Q: The target is a bacterial DUF5615 family PIN-like protein, with this sequence: MVRLLTDEHIPPGLNQGIVARLPGLDIIRVHDVGLRTADDETILEWAGANGYVVVTYDRNTFPGFAYTRMAAGQAMPGLLVVDDHLPLGQAIDELAIVAYCTDEGELENRVVFLPLRPSG

The starting binder is a nanobody, numbered sequentially along its chain: EVQLVESGGGLVQAGGSLGLSCSASGLTVDIPVMGWYRQAPGKQREFVARILIPGITKYADTVKGRFTISRDNAKNTVYLQMNSLKPEDTAVYYCSSLLTVTEEYWGQGTLVTVSS

This is the structural model for those sequences.
């Protein structure tokens, strides 16, 4: 399964809900690795060095930093951009299914917007 | 009462190509993950391919480079293009859909026979 790093704006209940569905998942917060106040570029650099897919609500600026890393040939294990209007339970289900269906490296150089099917 | 219906199976010569499709009905929401499994006579069901979105796909090593999975999200339909077919590809092909990590649905299967 891919390994997840949630940014500061992702609520702890989301991480707890994903772990409840996937009790072996490696999912950590930026707080857990001393990145609580780090900027997006620093978070992506750490994630690249450690093989983590970043999870964020920030669709406006975070993708740009990810694309810049890819253009520079720098490690980008993946970025998951969650719609911040998505109900928490649906966000948990979407992230759990992505992690369940993907192995390490399978999201390399991908920016993925959730929900996977934006029209209902 | 989710229903998955496969089509496109049949007899094809080795080296040939065949396209499978699978349509999902009976849902009020789109399906996050769709895929294909197969079962040869006397063998266990094995994974073939799955798709979340275009560009995020997974293939069994035995079919990688020969098979291509795709989907039409508007129709809740998944496709499997099978090229360079071998007699070892002979199996019943099952469509699968994964709504949540605990909610998975299966089709009835379509037979693919690859003759030498």
């Amino acid at each position: 399964m891919v390994r997840l790093l949630t940014d500061e704006h992702i609520p702890p209940g989301l991480n707890q809900g994903i772990v409840a569905r996937l009790p072996g998942l490696d999912i950590i917060r930026v707080h857990d690795v001393g990145l609580r106040t780090a900027d997006d570029e620093t978070i992506l650099e750490w994630a690249g060095a450690n093989g983590y897919v970043v999870v964020t609500y920030d669709r406006n600026t975070f993708p740009g930093f990810a694309y810049t890393r890819m253009a520079a040939g720098q490690a980008m294990p993946g970025l998951l951009v969650v719609d911040d209007h998505l109900p928490l339970g649906q966000a948990i289900d979407e992230l759990a299914i992505v992690a369940y269906c993907t192995d390490e490296g399978e999201l390399e150089n991908r920016v993925v917007f959730l929900p996977l099917r934006p029209s209902g | 009462e989710v229903q998955l219906v496969e089509s496109g199976g049949g007899l094809v010569q080795a080296g040939g190509s065949l396209g499978l499709s699978c349509s999902a009905s009976g849902l009020t929401v789109d399906i996050p993950v769709m895929g294909w499994y197969r079962q040869a006579p006397g063998k266990q069901r094995e994974f073939v391919a799955r798709i979340l979105i275009p560009g995020i796909t997974k293939y069994a090593d035995t079919v990688k480079g020969r098979f291509t999975i795709s989907r039409d999200n508007a129709k809740n339909t998944v496709y499997l293009q099978m090229n360079s077919l071998k007699p070892e590809d002979t199996a019943v092909y099952y469509c699968s859909s994964l709504l949540t990590v605990t909610e998975e649905y299966w089709g009835q299967g379509t037979l693919v026979t690859v003759s030498s």

How does it sit on the target?

A: Every structure and outcome here is a computed prediction, unchecked by experiment. The binder's P32 and V33 in CDR1, with L98 and V101 in CDR3, cover a target helix bearing A96, I97, Y100 and C101. In CDR2, R50 hydrogen-bonds to the backbone of target C101, L52 and I56 lie against neighbouring side chains, and K58 forms salt bridges with target D103 and E106. Binder D30 rests against target R117, in a loop near the chain's end.

Q: The first step is I31D+R50V. For predicted binding, is it an upgrade or a downgrade?

A: A large downgrade, and the model cannot place the binder reliably. Binder I31 only grazes target R117, whereas R50 supplies a hydrogen bond to target C101 that a valine side chain cannot make. That loss is a plausible cause, but the new aspartate may also contribute.

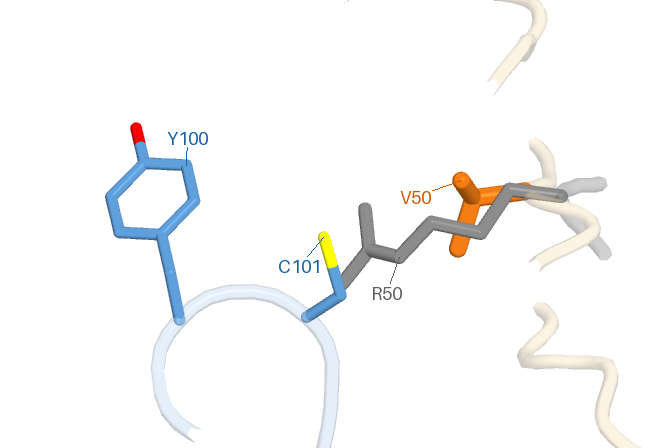
R50V beside target Y100 and C101, with the old side chain gray, the new one orange and target residues blue. Dashes in these pictures mark polar contacts in a single prediction; the text goes by what most predictions agree on, which may be fewer bonds.

Q: Is predicted binding preserved with V101I?

A: Yes, essentially preserved, so the start remains the running best. Binder V101 sits among target R21, A96, I97 and Y100. Isoleucine keeps these and reaches target L22 too. This largely hydrophobic patch seems to have room for the extra carbon, without clear benefit.

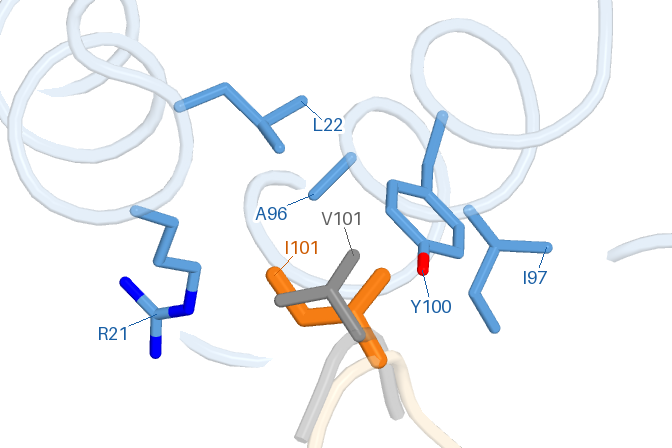
V101I with target R21, L22, A96, I97 and Y100.

Q: Is P32I+I53D predicted to improve on the running best?

A: No, it is roughly equal and is not kept. In CDR1, I32 stays on target I97 and trades target R117 for E94. In CDR2, I53 only brushes target V112 and L116, while D53 forms a salt bridge with target R117. An exposed charge pair may gain little over contact with water, or the edits may cancel.

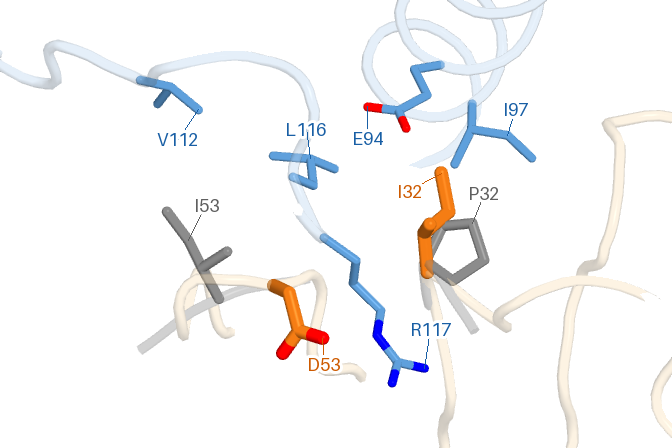
P32I+I53D with target E94, I97, L116 and R117.

Q: Summarise the predicted binding consequence of V101Q.

A: Reduced binding. Glutamine keeps target Y100 but lets go of R21, A96 and I97. Its polar amide probably suits this greasy patch less well than valine does.

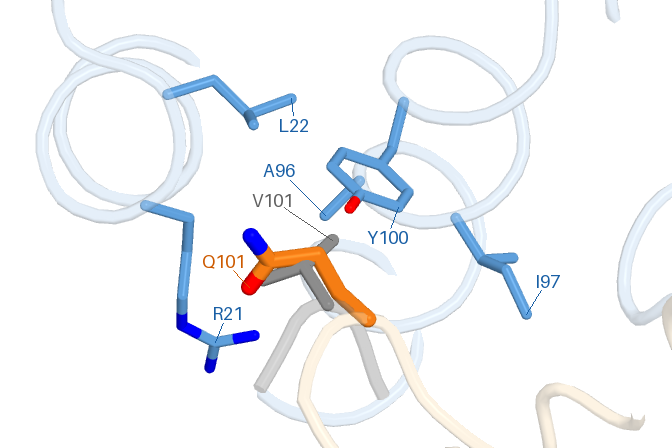
V101Q with target R21, A96, I97 and Y100.

Q: Is D30E+V33I a predicted upgrade or downgrade?

A: A downgrade. Both edits lengthen a CDR1 side chain. E30 lies against target P118 instead of R117, and I33 meets target I97 and C101 just as valine does. These contacts do not explain the drop or show which edit is responsible.

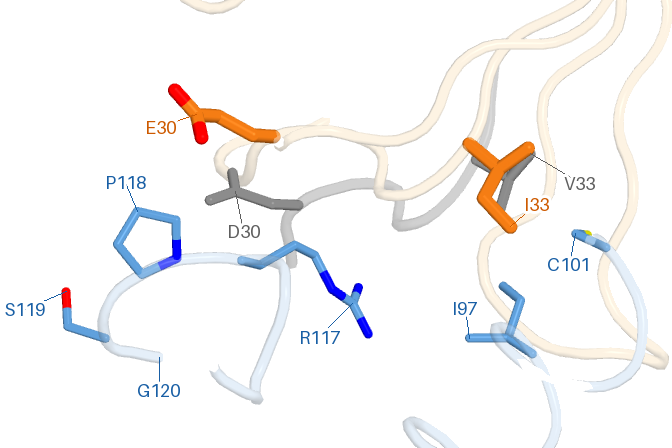
D30E+V33I with target I97, C101, R117 and P118.

Q: Does V101M preserve predicted binding?

A: Yes, essentially, and the running best is unchanged. Methionine holds target A96, I97 and Y100 and exchanges R21 for L22. It is flexible and roughly as long as glutamine, which suggests that polarity, more than length, is glutamine's problem here.

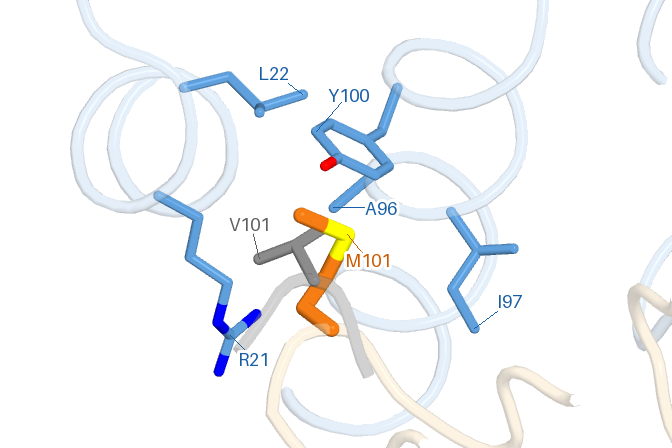
V101M with target R21, L22, A96, I97 and Y100.

Q: Is D30E+L52K expected to beat the running best?

A: No, it is a large step backward, with no dependable binding arrangement predicted. Binder L52 nestles among target V98, C101 and L116, where burying a lysine's charge would probably be costly. However, D30E, beside target R117, also appears in an earlier losing pair and may share the blame.

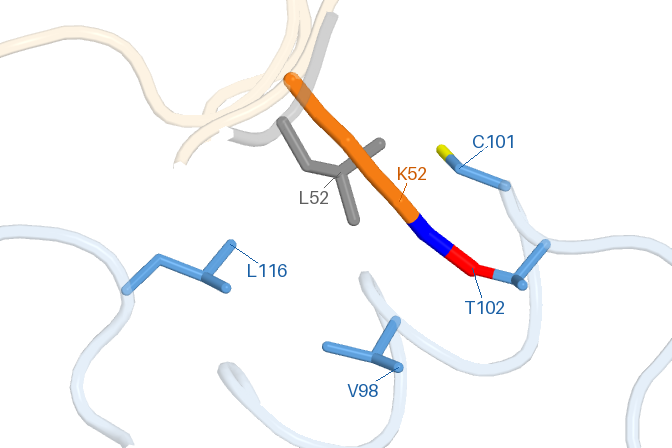
L52K with target V98, C101 and L116.

Q: What is the predicted binding consequence of P32Y+T100Y?

A: Reduced binding. Binder Y32 keeps target I97, leaves R117 and hydrogen-bonds to target E94. Binder T100 only skims target I97, and its tyrosine replacement leans on target D93. The new contacts do not account for the decline, though two bulky rings may be awkward to accommodate.

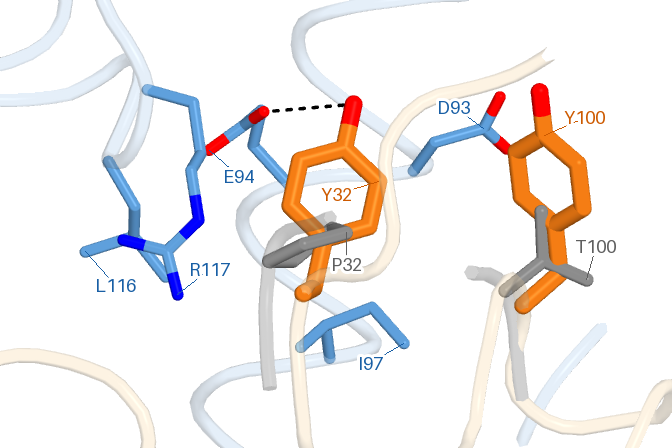
P32Y+T100Y with target D93, E94, I97 and R117.

Q: Is L98M+V101I an upgrade or a downgrade in the predictions?

A: An upgrade, and it becomes the running best. Binder L98 lies on target I97 and Y100, while M98 lies further along the helix, on Y100 and C101. Binder I101 again adds target L22. Since V101I alone is neutral, the gain probably needs methionine, by itself or together with isoleucine. Its unbranched chain may follow the helix surface more easily.

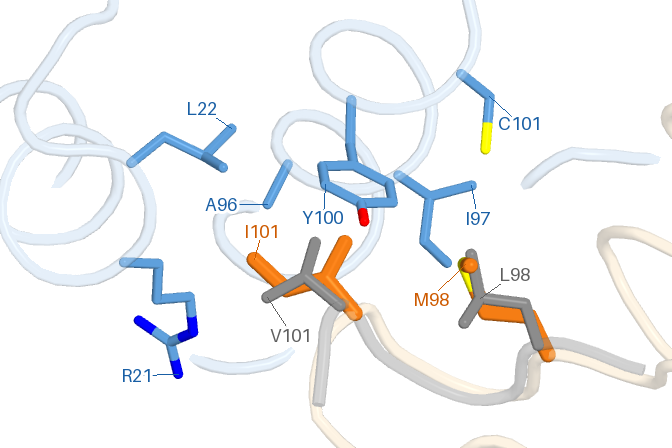
L98M+V101I with target L22, I97, Y100 and C101.

Q: On that new background, is predicted binding preserved with K58E?

A: No, it is reduced. Binder K58 pairs with target D103 and E106. Glutamate removes those salt bridges and sets a negative charge beside both acids, so repulsion is the likely cause.

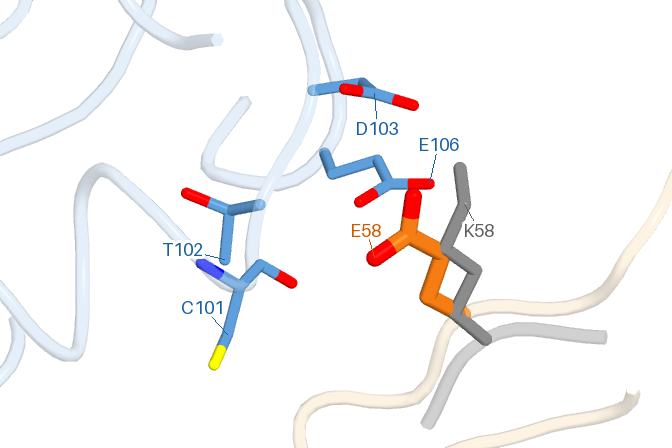
K58E with target D103 and E106.

Q: Is R50F+L52V a predicted improvement on the running best?

A: No, a large step backward. Binder F50 lies against target C101 as arginine does, and V52 settles on that cysteine, which L52 now only grazes. Binder K58 also loses its salt bridge to target E106. The contacts hardly explain so large a fall, though this is another pair that fares badly without R50.

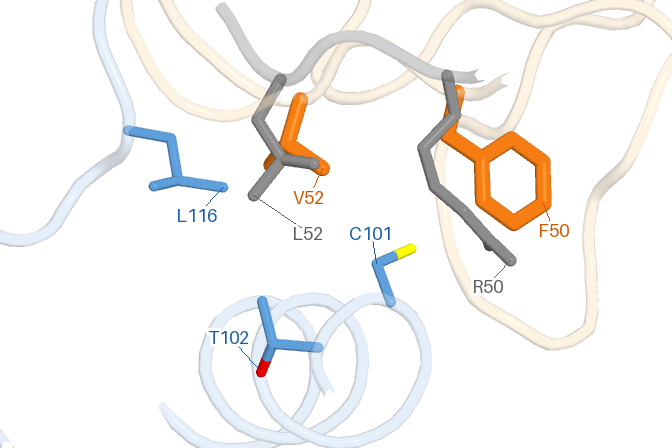
R50F+L52V with target C101, T102 and L116.

Q: Summarise the expected effect of I53D+I101Q on binding.

A: Reduced binding. In the running best, binder I53 lies along target L116, R117 and P118. Aspartate withdraws from that loop, and binder D30 forms a salt bridge with R117. Binder Q101 keeps only target R21 and Y100. Both edits give up nonpolar contact, and the earlier V101Q result makes glutamine a likely contributor.

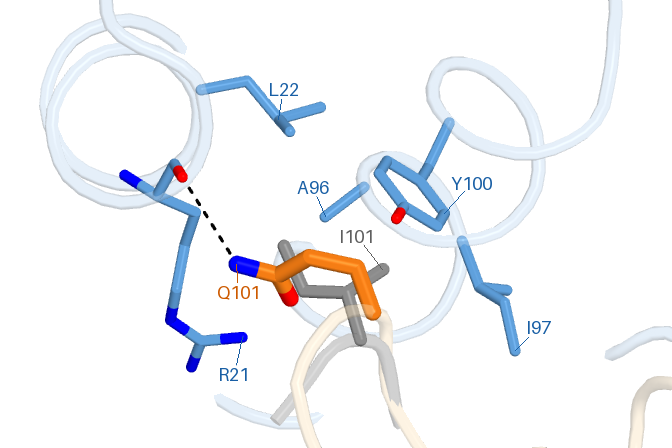
I101Q with target R21, L22, A96, I97 and Y100.

Q: For modelled binding, is P54L an upgrade or a downgrade?

A: A downgrade. Binder P54 touches target L116, and its backbone hydrogen-bonds to target S119. Leucine keeps L116 and adds target V112, but that hydrogen bond disappears, as does the salt bridge from binder K58 to target E106. The longer side chain may nudge CDR2 out of position.

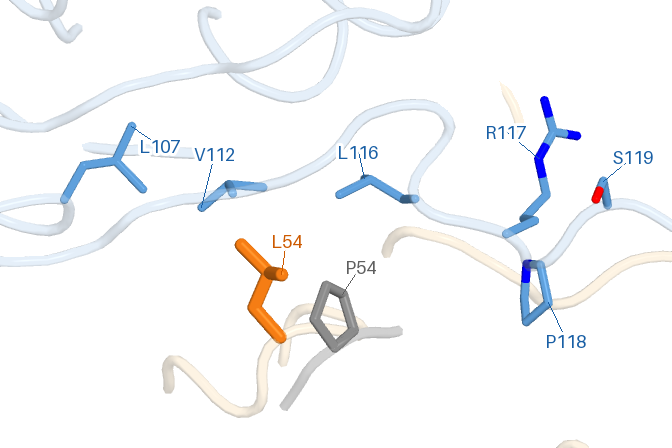
P54L with target V112, L116 and S119.

Q: Is predicted binding preserved with P54V+L99F?

A: Preserved and improved, so both edits join the running best. Binder V54 retains the contact with target L116 and the backbone bond to target S119, suggesting that a compact side chain fits here. Binder F99, like leucine, only brushes target I97. The salt bridge to target E106 is lost here too. The contacts do not explain the gain, and neither edit can take sole credit.

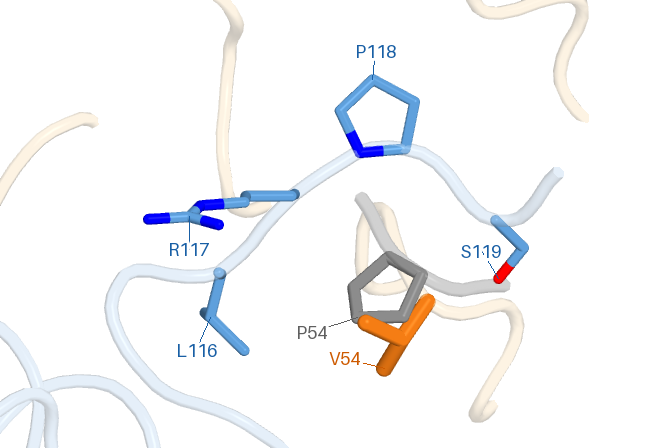
P54V with target L116, R117, P118 and S119.

Q: Is K58S predicted to improve on the running best?

A: Yes, an improvement, and it is carried forward. Lysine's remaining salt bridge, with target D103, gives way to a serine hydrogen bond with target E106. Binder L52 now meets target T102, I56 meets target L107, and the V54 backbone bonds to target R110. A small neutral side chain may let CDR2 settle closer while avoiding the repulsion glutamate brings.

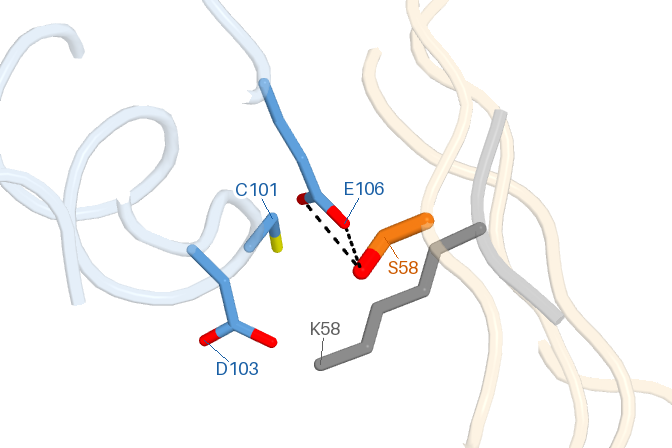
K58S with target D103 and E106.

Q: Summarise the predicted binding consequence of I53L+S58K.

A: Greatly reduced binding. Binder L53 only skims target L116, giving up isoleucine's hold on the loop. K58 regains the salt bridge with target D103, but the binder's new contacts with target T102 and L107 vanish. Undoing K58S probably costs something, and leucine's different branching may add to it.

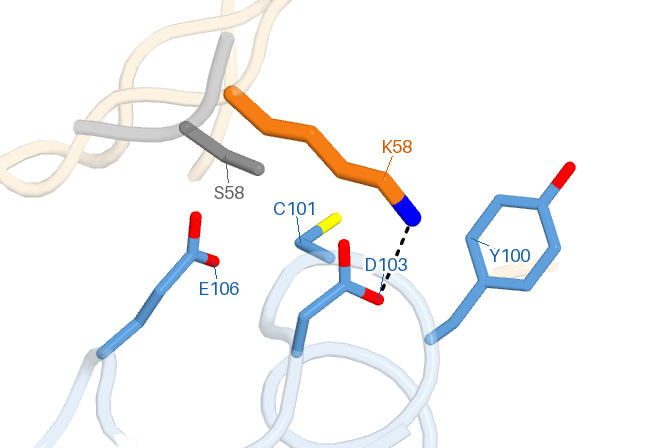
S58K with target C101, D103 and E106.

Q: Is D30L+I53F a predicted upgrade or downgrade?

A: A large downgrade. Binder L30 stays on target P118 and adds a backbone hydrogen bond to R117, while F53 covers the same loop residues as isoleucine. Elsewhere, binder P32 leaves target I97 and V54 loses its bond to target R110. The added bulk may shift the binder, but the edits cannot be separated.

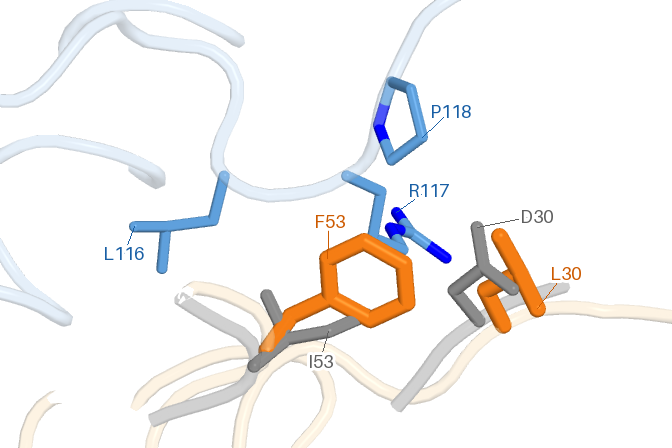
D30L+I53F with target L116, R117 and P118.

Q: Does I53V+T100F preserve predicted binding?

A: No, it is reduced. The shorter binder V53 keeps target L116 but no longer reaches R117 or P118. Binder F100 presses on target D93, which threonine only grazes, and binder P32 slips off target I97. Thinner loop coverage and a nonpolar ring beside an acid could each contribute.

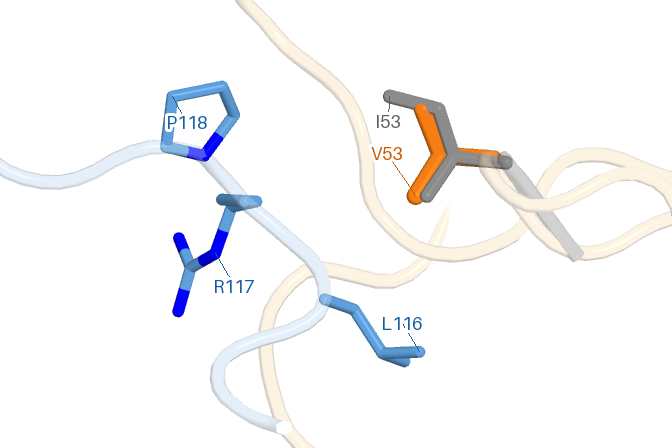
I53V with target L116, R117 and P118.

Q: Which design is best overall?

A: The one carrying P54V+K58S+L98M+L99F+V101I. It is predicted to bind far better than the start, with a confidently modelled interface. Its sequence is: EVQLVESGGGLVQAGGSLGLSCSASGLTVDIPVMGWYRQAPGKQREFVARILIVGITSYADTVKGRFTISRDNAKNTVYLQMNSLKPEDTAVYYCSSMFTITEEYWGQGTLVTVSS

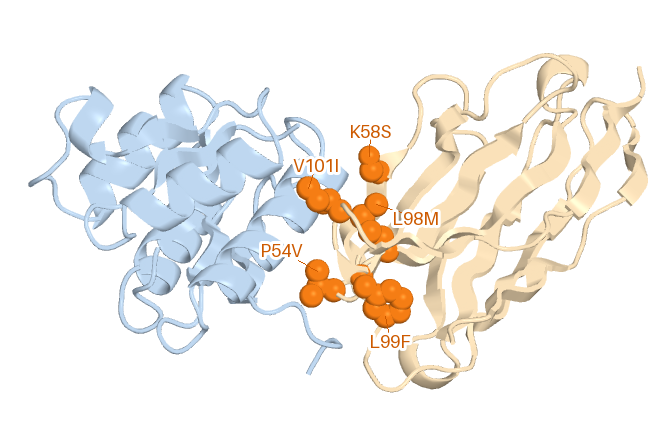
The final complex, with the target pale blue, the binder pale orange and side chains that differ from the start as orange spheres.

Q: What does this target want from a binder?

A: The predictions favor nonpolar cover on the target helix bearing I97, Y100 and C101. Binder P32, V33 and M98 provide it, along with position 101, where valine, isoleucine and methionine perform similarly and glutamine does worse.

At the target's L116 to P118 loop, they favor isoleucine at binder 53 and a compact residue such as valine at 54. Beside target D103 and E106, they favor a small hydrogen-bonding serine at binder 58 over lysine, and lysine over glutamate. Binder I56 bridges target L107 and R110.

Keeping binder R50 and L52 looks prudent, since every variant replacing either is predicted to be far worse. That evidence comes only from paired edits, as does the case for I53 and against aromatic rings at binder 100. The clearest things to avoid are glutamine at binder 101, leucine at 54 and a negative charge at 58.